User: The target is DUF7344 domain-containing protein: MAIDPSSSEESAIDRWDRLHEILASQERRMIIYSLMDVPKERRIPLPDAAMTPESSWDQQRTSTRLRHHHLPKLVDAGYIRWESDPFCVQRGPRFAEVETMFDLIHDSISQFPKSLITGCEIYEKLYHDDR

The starting nanobody, numbered sequentially like the target, is: QVQLVESGGGLVQAGGSLRLSCAASGRTSDISEVGWFRQAPGKERDIVAAILFINGLTYYADSVKGRFTISRDNAKNTVYLQMNSLKPEDTAVYYCNARTRIYGTLSGSESWGQGTQVTVSS

Advisor: All structures and binding outcomes here are computed predictions, not laboratory measurements.

User: The binder's Arg99, in CDR3, rests against target Pro39. Is tyrosine in its place better, worse or the same?

Advisor: Better, by prediction, and this design becomes the parent for further mutations. Tyr99 keeps target Pro39 and adds Asp37 and Val38, probably because a flat ring covers this patch well.

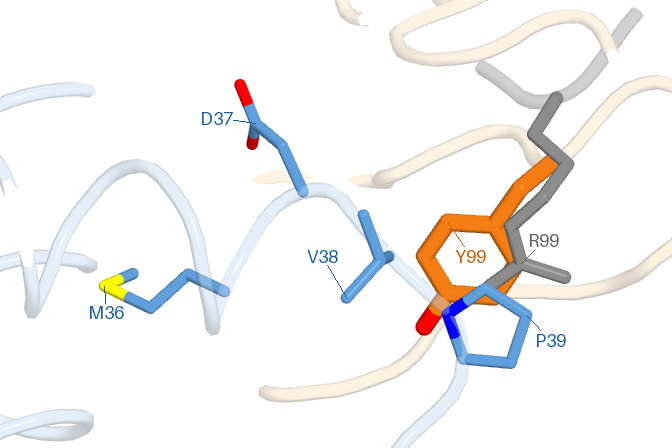
Tyrosine (orange) in place of Arg99 (gray), with target Asp37, Val38 and Pro39 (blue). The close-ups each come from a single predicted structure, whose polar contacts are dashed; the description keeps to bonds found in a majority of the models.

User: Ile54, in CDR2, touches target Tyr33. Should I prioritize leucine there?

Advisor: There is no particular reason to: predicted binding is unchanged, and the parent stays. Leucine also meets target Tyr33, apparently an even hydrophobic trade.

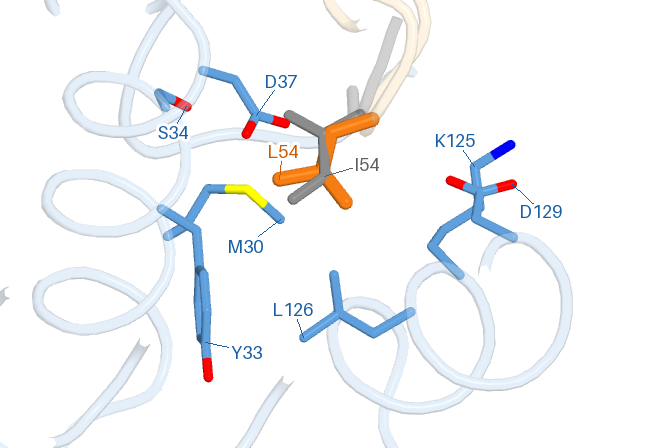
Leucine in place of Ile54, with target Tyr33, Lys125 and Leu126.

User: Arg101, in CDR3, touches target Met36, lies near Arg91 and forms salt bridges with Glu99 and Asp103. What happens with methionine instead?

Advisor: Predicted binding gets far weaker, and no reliable binding arrangement emerges. A neutral side chain cannot form those salt bridges, which likely matters.

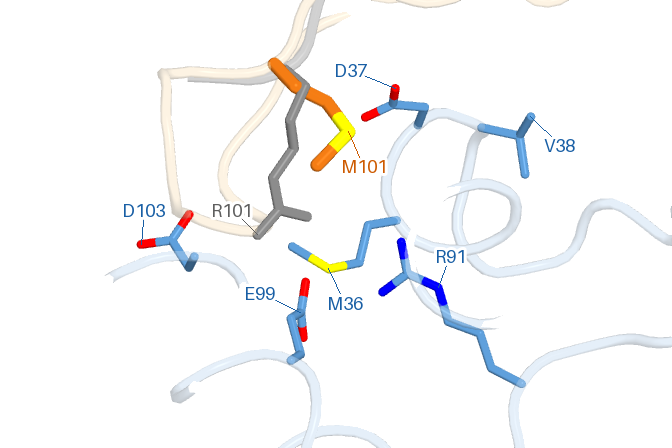
Methionine in place of Arg101, overlaid on the parent's pose, with target Glu99 and Asp103.

User: Would lysine in place of Arg101, facing those same acids, lose grip on the target?

Advisor: Yes, the modelled grip loosens. Lysine keeps the salt bridges but loses the packing against target Met36 and Glu99, suggesting that arginine's broad tip matters alongside its charge.

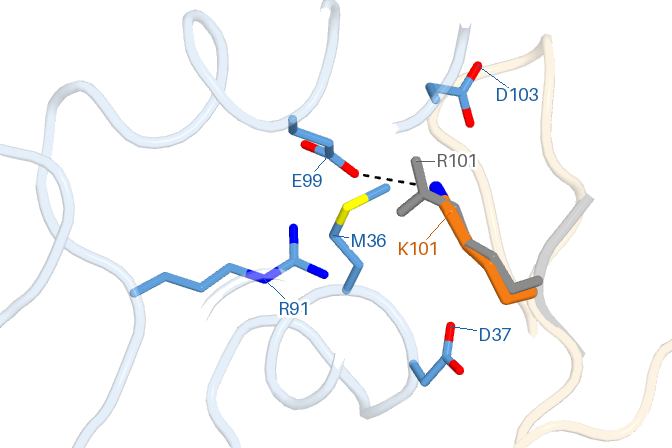
Lysine in place of Arg101, with target Met36, Glu99 and Asp103.

User: Tyr99 covers target Asp37, Val38 and Pro39. Assess whether phenylalanine there damages binding.

Advisor: It doesn't; predicted binding is stable, though the parent keeps tyrosine. Phenylalanine covers the same residues, so the hydroxyl seems dispensable.

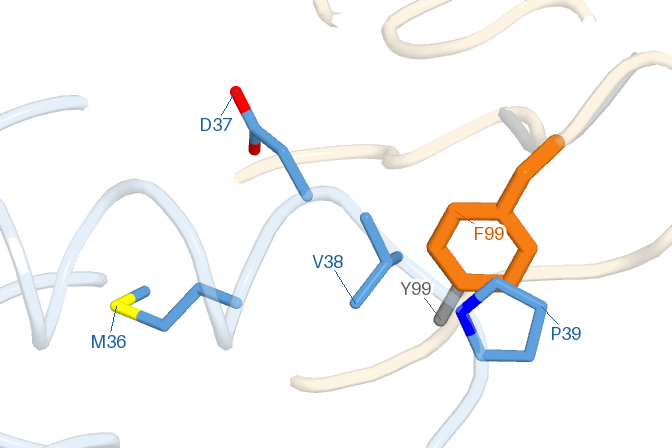
Phenylalanine in place of Tyr99, with target Asp37, Val38 and Pro39.

User: Tyr59, in CDR2, hydrogen-bonds to target Arg42 and lies against Ile44 and Pro45. Is binding better with arginine there, or not?

Advisor: It's predicted to be worse. Arginine touches target Arg42 and Pro45, but the hydrogen bond goes, as does binder Ile47's contact with Arg42. Repulsion between the neighboring arginines is a plausible cause.

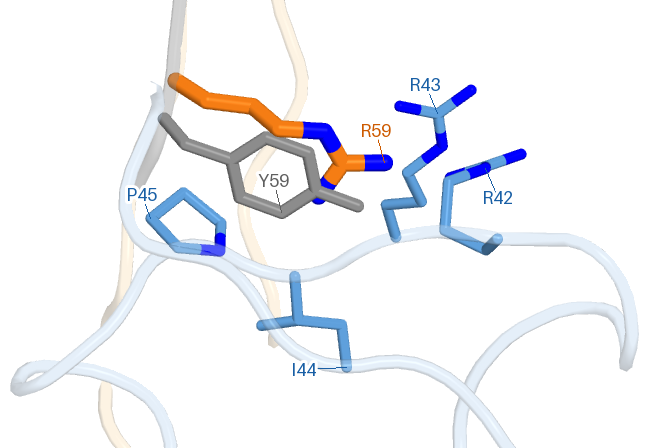
Arginine in place of Tyr59, with target Arg42, Ile44 and Pro45.

User: Glu110, in CDR3, touches target Pro39. Is glutamine there better, worse or the same as the parent?

Advisor: The same in the predictions, so the parent stands. Glutamine still meets target Pro39, a contact that apparently needs no charge.

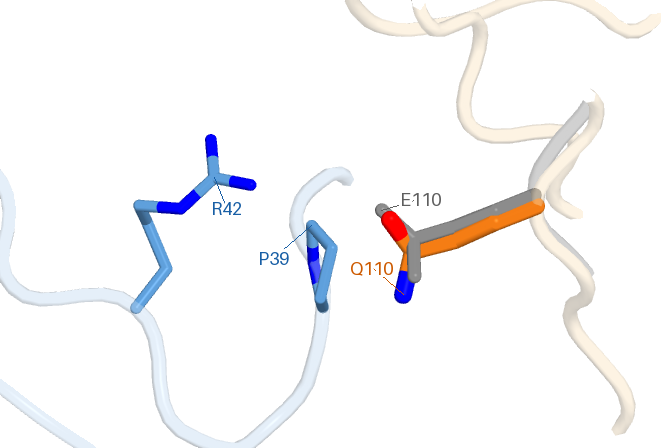
Glutamine in place of Glu110, with target Pro39 and Arg42.

User: Should I prioritize proline in place of Tyr99, the ring over target Asp37 to Pro39?

Advisor: No, deprioritize it; predicted binding falls sharply, and the binder cannot be placed with confidence. Proline removes the aromatic surface and may also distort CDR3.

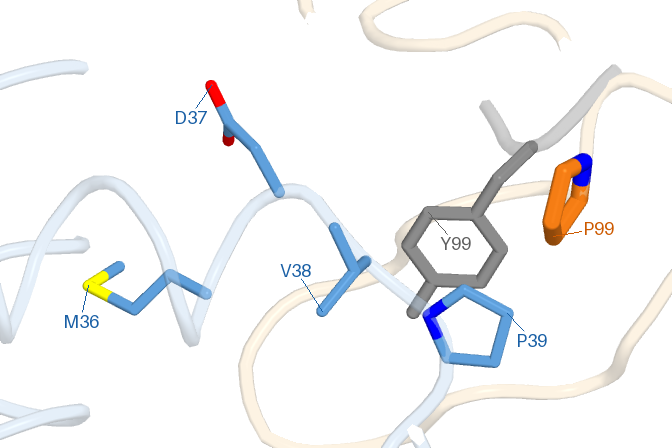
Proline in place of Tyr99, overlaid on the parent's pose, with target Asp37 to Pro39.

User: What happens with tyrosine in place of Ser32, histidine in place of Leu52 and isoleucine in place of Tyr59? Ser32, in CDR1, bonds to target Asp37's backbone; Leu52, in CDR2, touches target Ser34 and Asp37; Tyr59 meets target Arg42, Ile44 and Pro45.

Advisor: Binding is expected to weaken greatly. There is no dependable structure to explain why. Crowding near target Asp37 is possible, but no single mutation can be blamed.

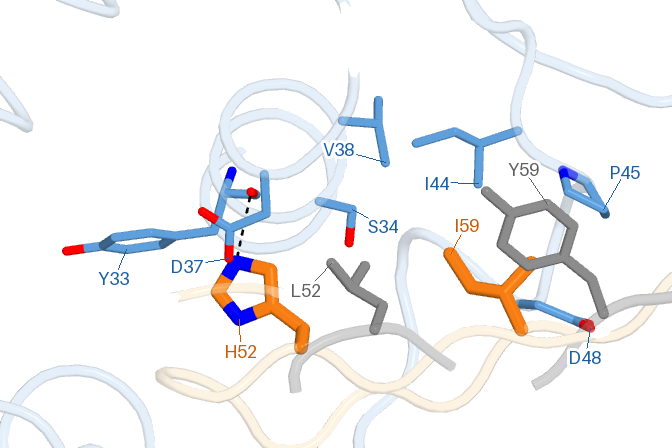
Isoleucine in place of Tyr59 and histidine in place of Leu52, with target Ser34, Asp37 and Pro45.

User: Would a design lose grip with arginine in place of Leu57, tyrosine in place of Gly104 and aspartate in place of Glu110? Leu57, in CDR2, touches target Pro45 and Asp48; Gly104, in CDR3, bonds through its backbone to target Asp103; Glu110 touches target Pro39.

Advisor: Yes, the predicted grip loosens greatly. Arg57 reaches target Asp48, Thr52 and Ser56, but Tyr104 and Asp110 only graze the target. The backbone bonds from binder positions 104 and 105 to target Asp103 vanish, which may contribute, though the mutations' effects cannot be separated.

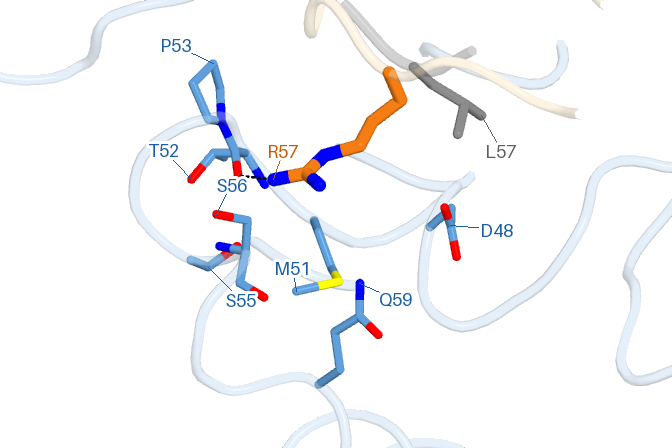
Arginine in place of Leu57, with target Asp48, Thr52 and Ser56.

User: Assess whether isoleucine in place of Tyr99, which spans target Asp37 to Pro39, damages binding.

Advisor: It does; modelled binding suffers badly. Isoleucine merely brushes target Asp37 and Pro39, and binder Ile47 and Tyr59 lose packing too. A short, branched hydrophobe seemingly cannot stand in for the ring.

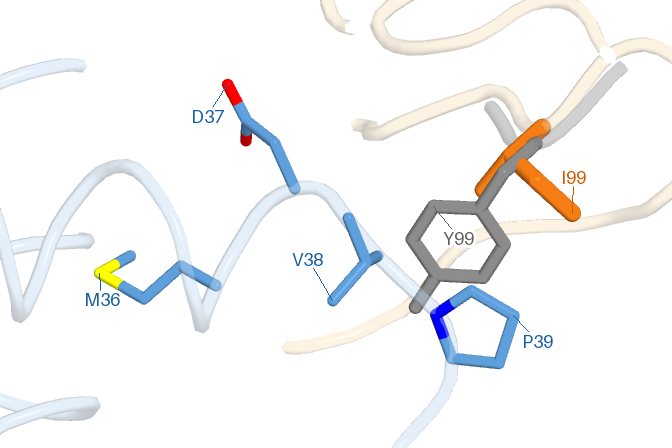
Isoleucine in place of Tyr99, with target Asp37, Val38 and Pro39.

User: Is binding better with arginine in place of Asn55, aspartate in place of Thr105 and glutamine in place of Glu110? Asn55, in CDR2, touches target Met30 and hydrogen-bonds to Ser34; Thr105's backbone bonds to target Asp103; Glu110 meets target Pro39.

Advisor: Better, yes, by prediction, and this becomes the parent. Those contacts persist, and Arg55 adds hydrogen bonds to the backbone of target Ala49 and Met51. Its reach may help, and Gln110 alone makes little difference, but Asp105 could also contribute.

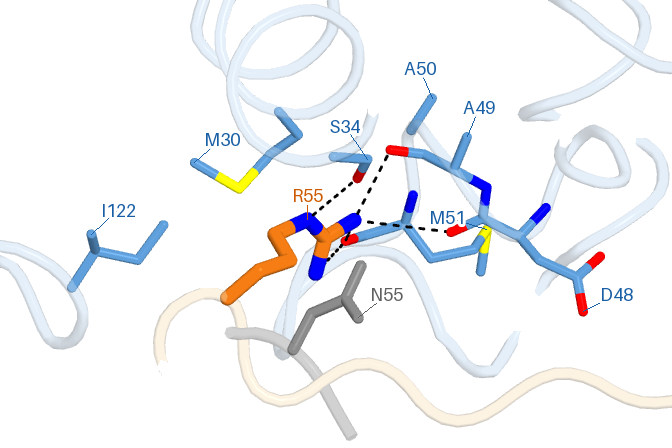
Arginine in place of Asn55, with target Ser34, Ala49 and Met51.

User: Glu33, in CDR1, touches target Val38 and forms a salt bridge with Arg42. Is lysine there better, worse or the same?

Advisor: Far worse, as computed, with no trustworthy placement of the binder. Reversing the charge probably turns attraction to target Arg42 into repulsion.

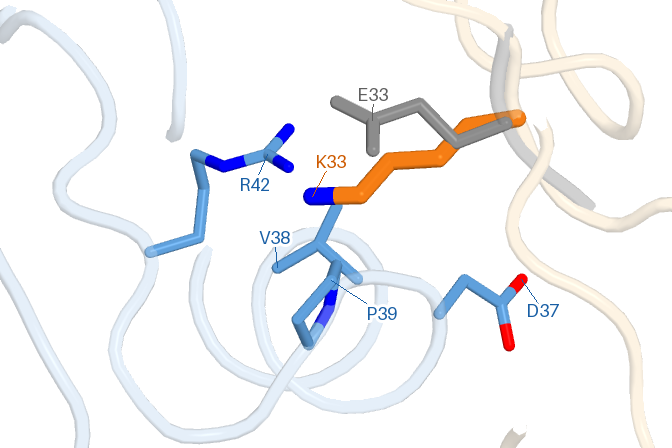
Lysine in place of Glu33, overlaid on the parent's pose, with target Val38 and Arg42.

User: In this parent, Ile54 touches target Leu126. Should I prioritize leucine in its place here?

Advisor: Yes; predicted binding rises, making this the parent. Leu54 nestles against target Ile122, Lys125, Leu126 and Arg131, and its backbone bonds to Lys125. Binder Phe53 and Arg72 also reach target Arg131. Since the same mutation is neutral in the earlier parent, its value seems to depend on its surroundings, perhaps the adjacent Arg55.

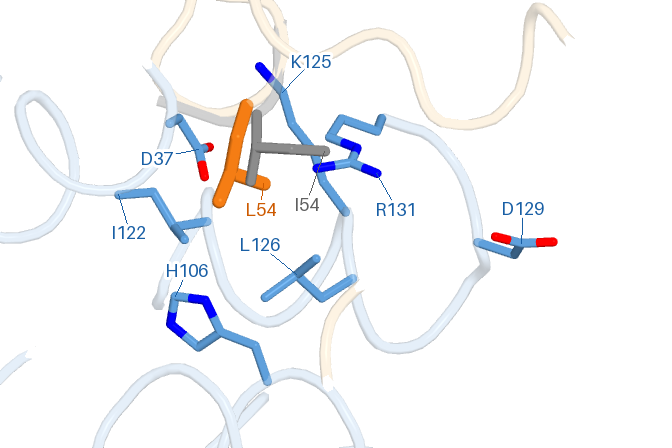
Leucine in place of Ile54, with target Ile122, Lys125, Leu126 and Arg131.

User: What happens with asparagine in place of Arg55, aspartate in place of Gly56 and glutamate in place of Gln110? Arg55 touches target Met30, Tyr33 and Ile122 and bonds to Ser34, Ala49 and Met51; Gly56 skims target Lys125; Gln110 meets target Pro39.

Advisor: Predicted binding gets weaker. Asn55 keeps only target Met30, Asp56 finds no lasting partner, and Glu110 retains target Pro39. Losing arginine's hydrogen bonds is a plausible reason, though this design does not isolate it.

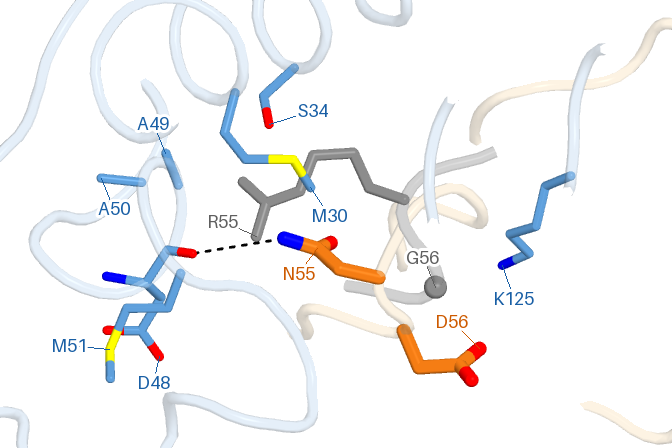
Asparagine in place of Arg55 and aspartate in place of Gly56, with target Met30, Ser34 and Lys125.

User: Tyr103, in CDR3, sits among target Met36, His106, Asp107 and Leu126 and hydrogen-bonds to Asp37 and Arg131. Would serine there lose grip?

Advisor: Yes, the modelled grip loosens severely. Serine offers only a hydrogen bond to target Asp107, and binder Asp30, Phe53 and Leu54 let go of target Arg131. The ring probably fills this space and steadies the target's tail.

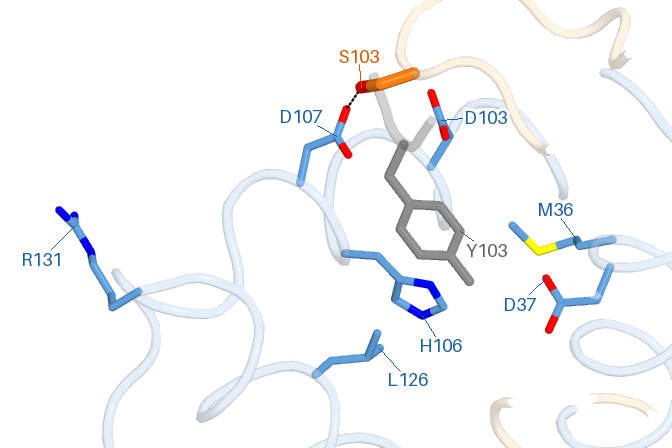
Serine in place of Tyr103, with target His106, Asp107 and Arg131.

User: Assess whether histidine in place of Arg55, arginine in place of Gly104 and tyrosine in place of Gln110 damage binding. Arg55 bonds to target Ser34, Ala49 and Met51, Gly104 bonds to target Asp103, and Gln110 touches target Pro39.

Advisor: They do; predicted binding suffers heavily. The binder shifts, with His55 bonding to target Ser34, Asp48 and Met51, Arg104 forming a salt bridge with target Asp107, and Tyr110 hardly reaching target Pro39. These new bonds apparently cannot offset contacts lost at target Val38, Arg42 and Asp103, though which mutation is responsible is unclear.

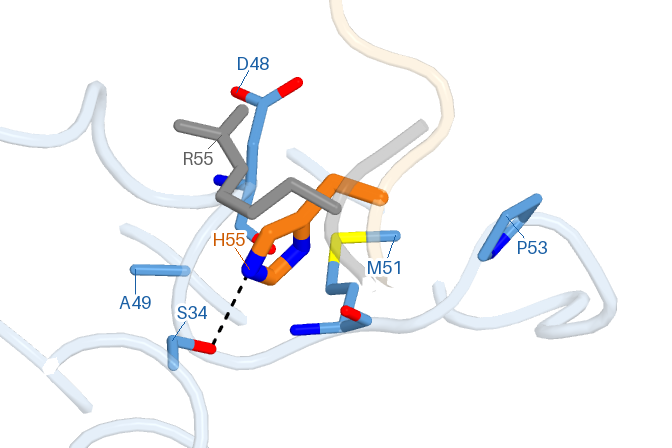
Histidine in place of Arg55, the parent overlaid on the new pose, with target Ser34, Asp48 and Met51.

User: Is binding better with tyrosine in place of Leu54, histidine in place of Arg101 and lysine in place of Gly104? Leu54 lies against the target's last helix and tail, Arg101 pairs with target Glu99 and Asp103, and Gly104 bonds to that same Asp103.

Advisor: No, it's predicted to be far worse, and the binder's position is uncertain. Losing Arg101 could suffice, judging by its other replacements, but the accompanying mutations may add harm.

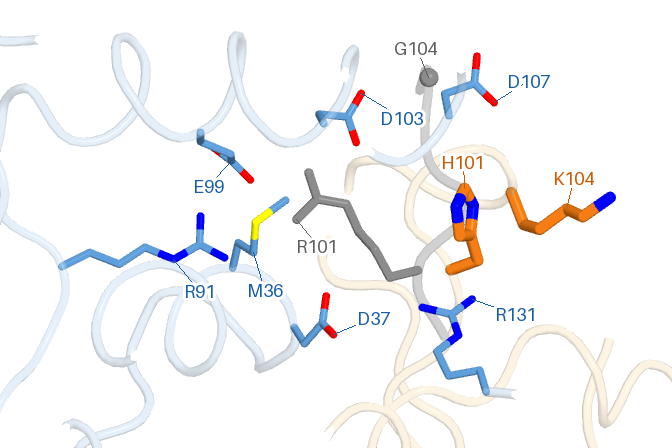
Histidine in place of Arg101 and lysine in place of Gly104, overlaid on the parent's pose, with target Glu99, Asp103 and Asp107.

User: Which design is best overall?

Advisor: The parent carrying Leu54, Arg55, Tyr99, Asp105 and Gln110, predicted to bind far better than the start: QVQLVESGGGLVQAGGSLRLSCAASGRTSDISEVGWFRQAPGKERDIVAAILFLRGLTYYADSVKGRFTISRDNAKNTVYLQMNSLKPEDTAVYYCNAYTRIYGDLSGSQSWGQGTQVTVSS

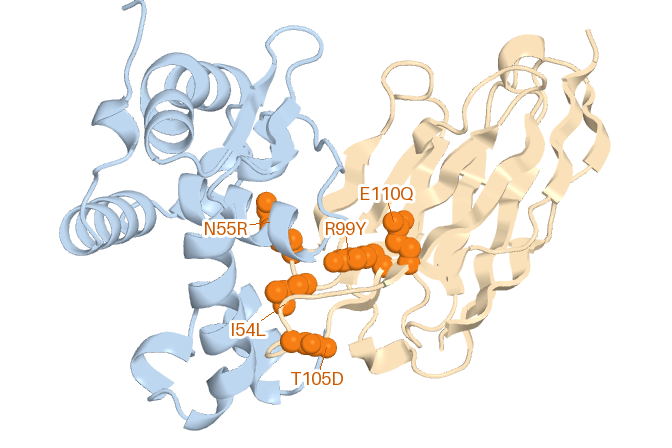
The final complex, target pale blue and binder pale orange, with side chains that differ from the start as orange spheres.

User: What does this target want from a binder?

Advisor: In CDR3, the predictions favor tyrosine or phenylalanine at 99 over target Asp37 to Pro39, arginine at 101 against target Glu99 and Asp103, and the large ring of binder Tyr103. Binder position 110 accepts glutamate or glutamine.

Facing target Arg42, they favor the binder's acidic Glu33 and hydrogen-bonding Tyr59. They also favor leucine at binder position 54 in the design carrying Arg55. Long-reaching Arg55 and small Gly104 look worth keeping, though neither is changed alone.

They disfavor positive charge at binder positions 33 and 59, proline or isoleucine at 99, serine at 103, and replacing Arg101, even with lysine.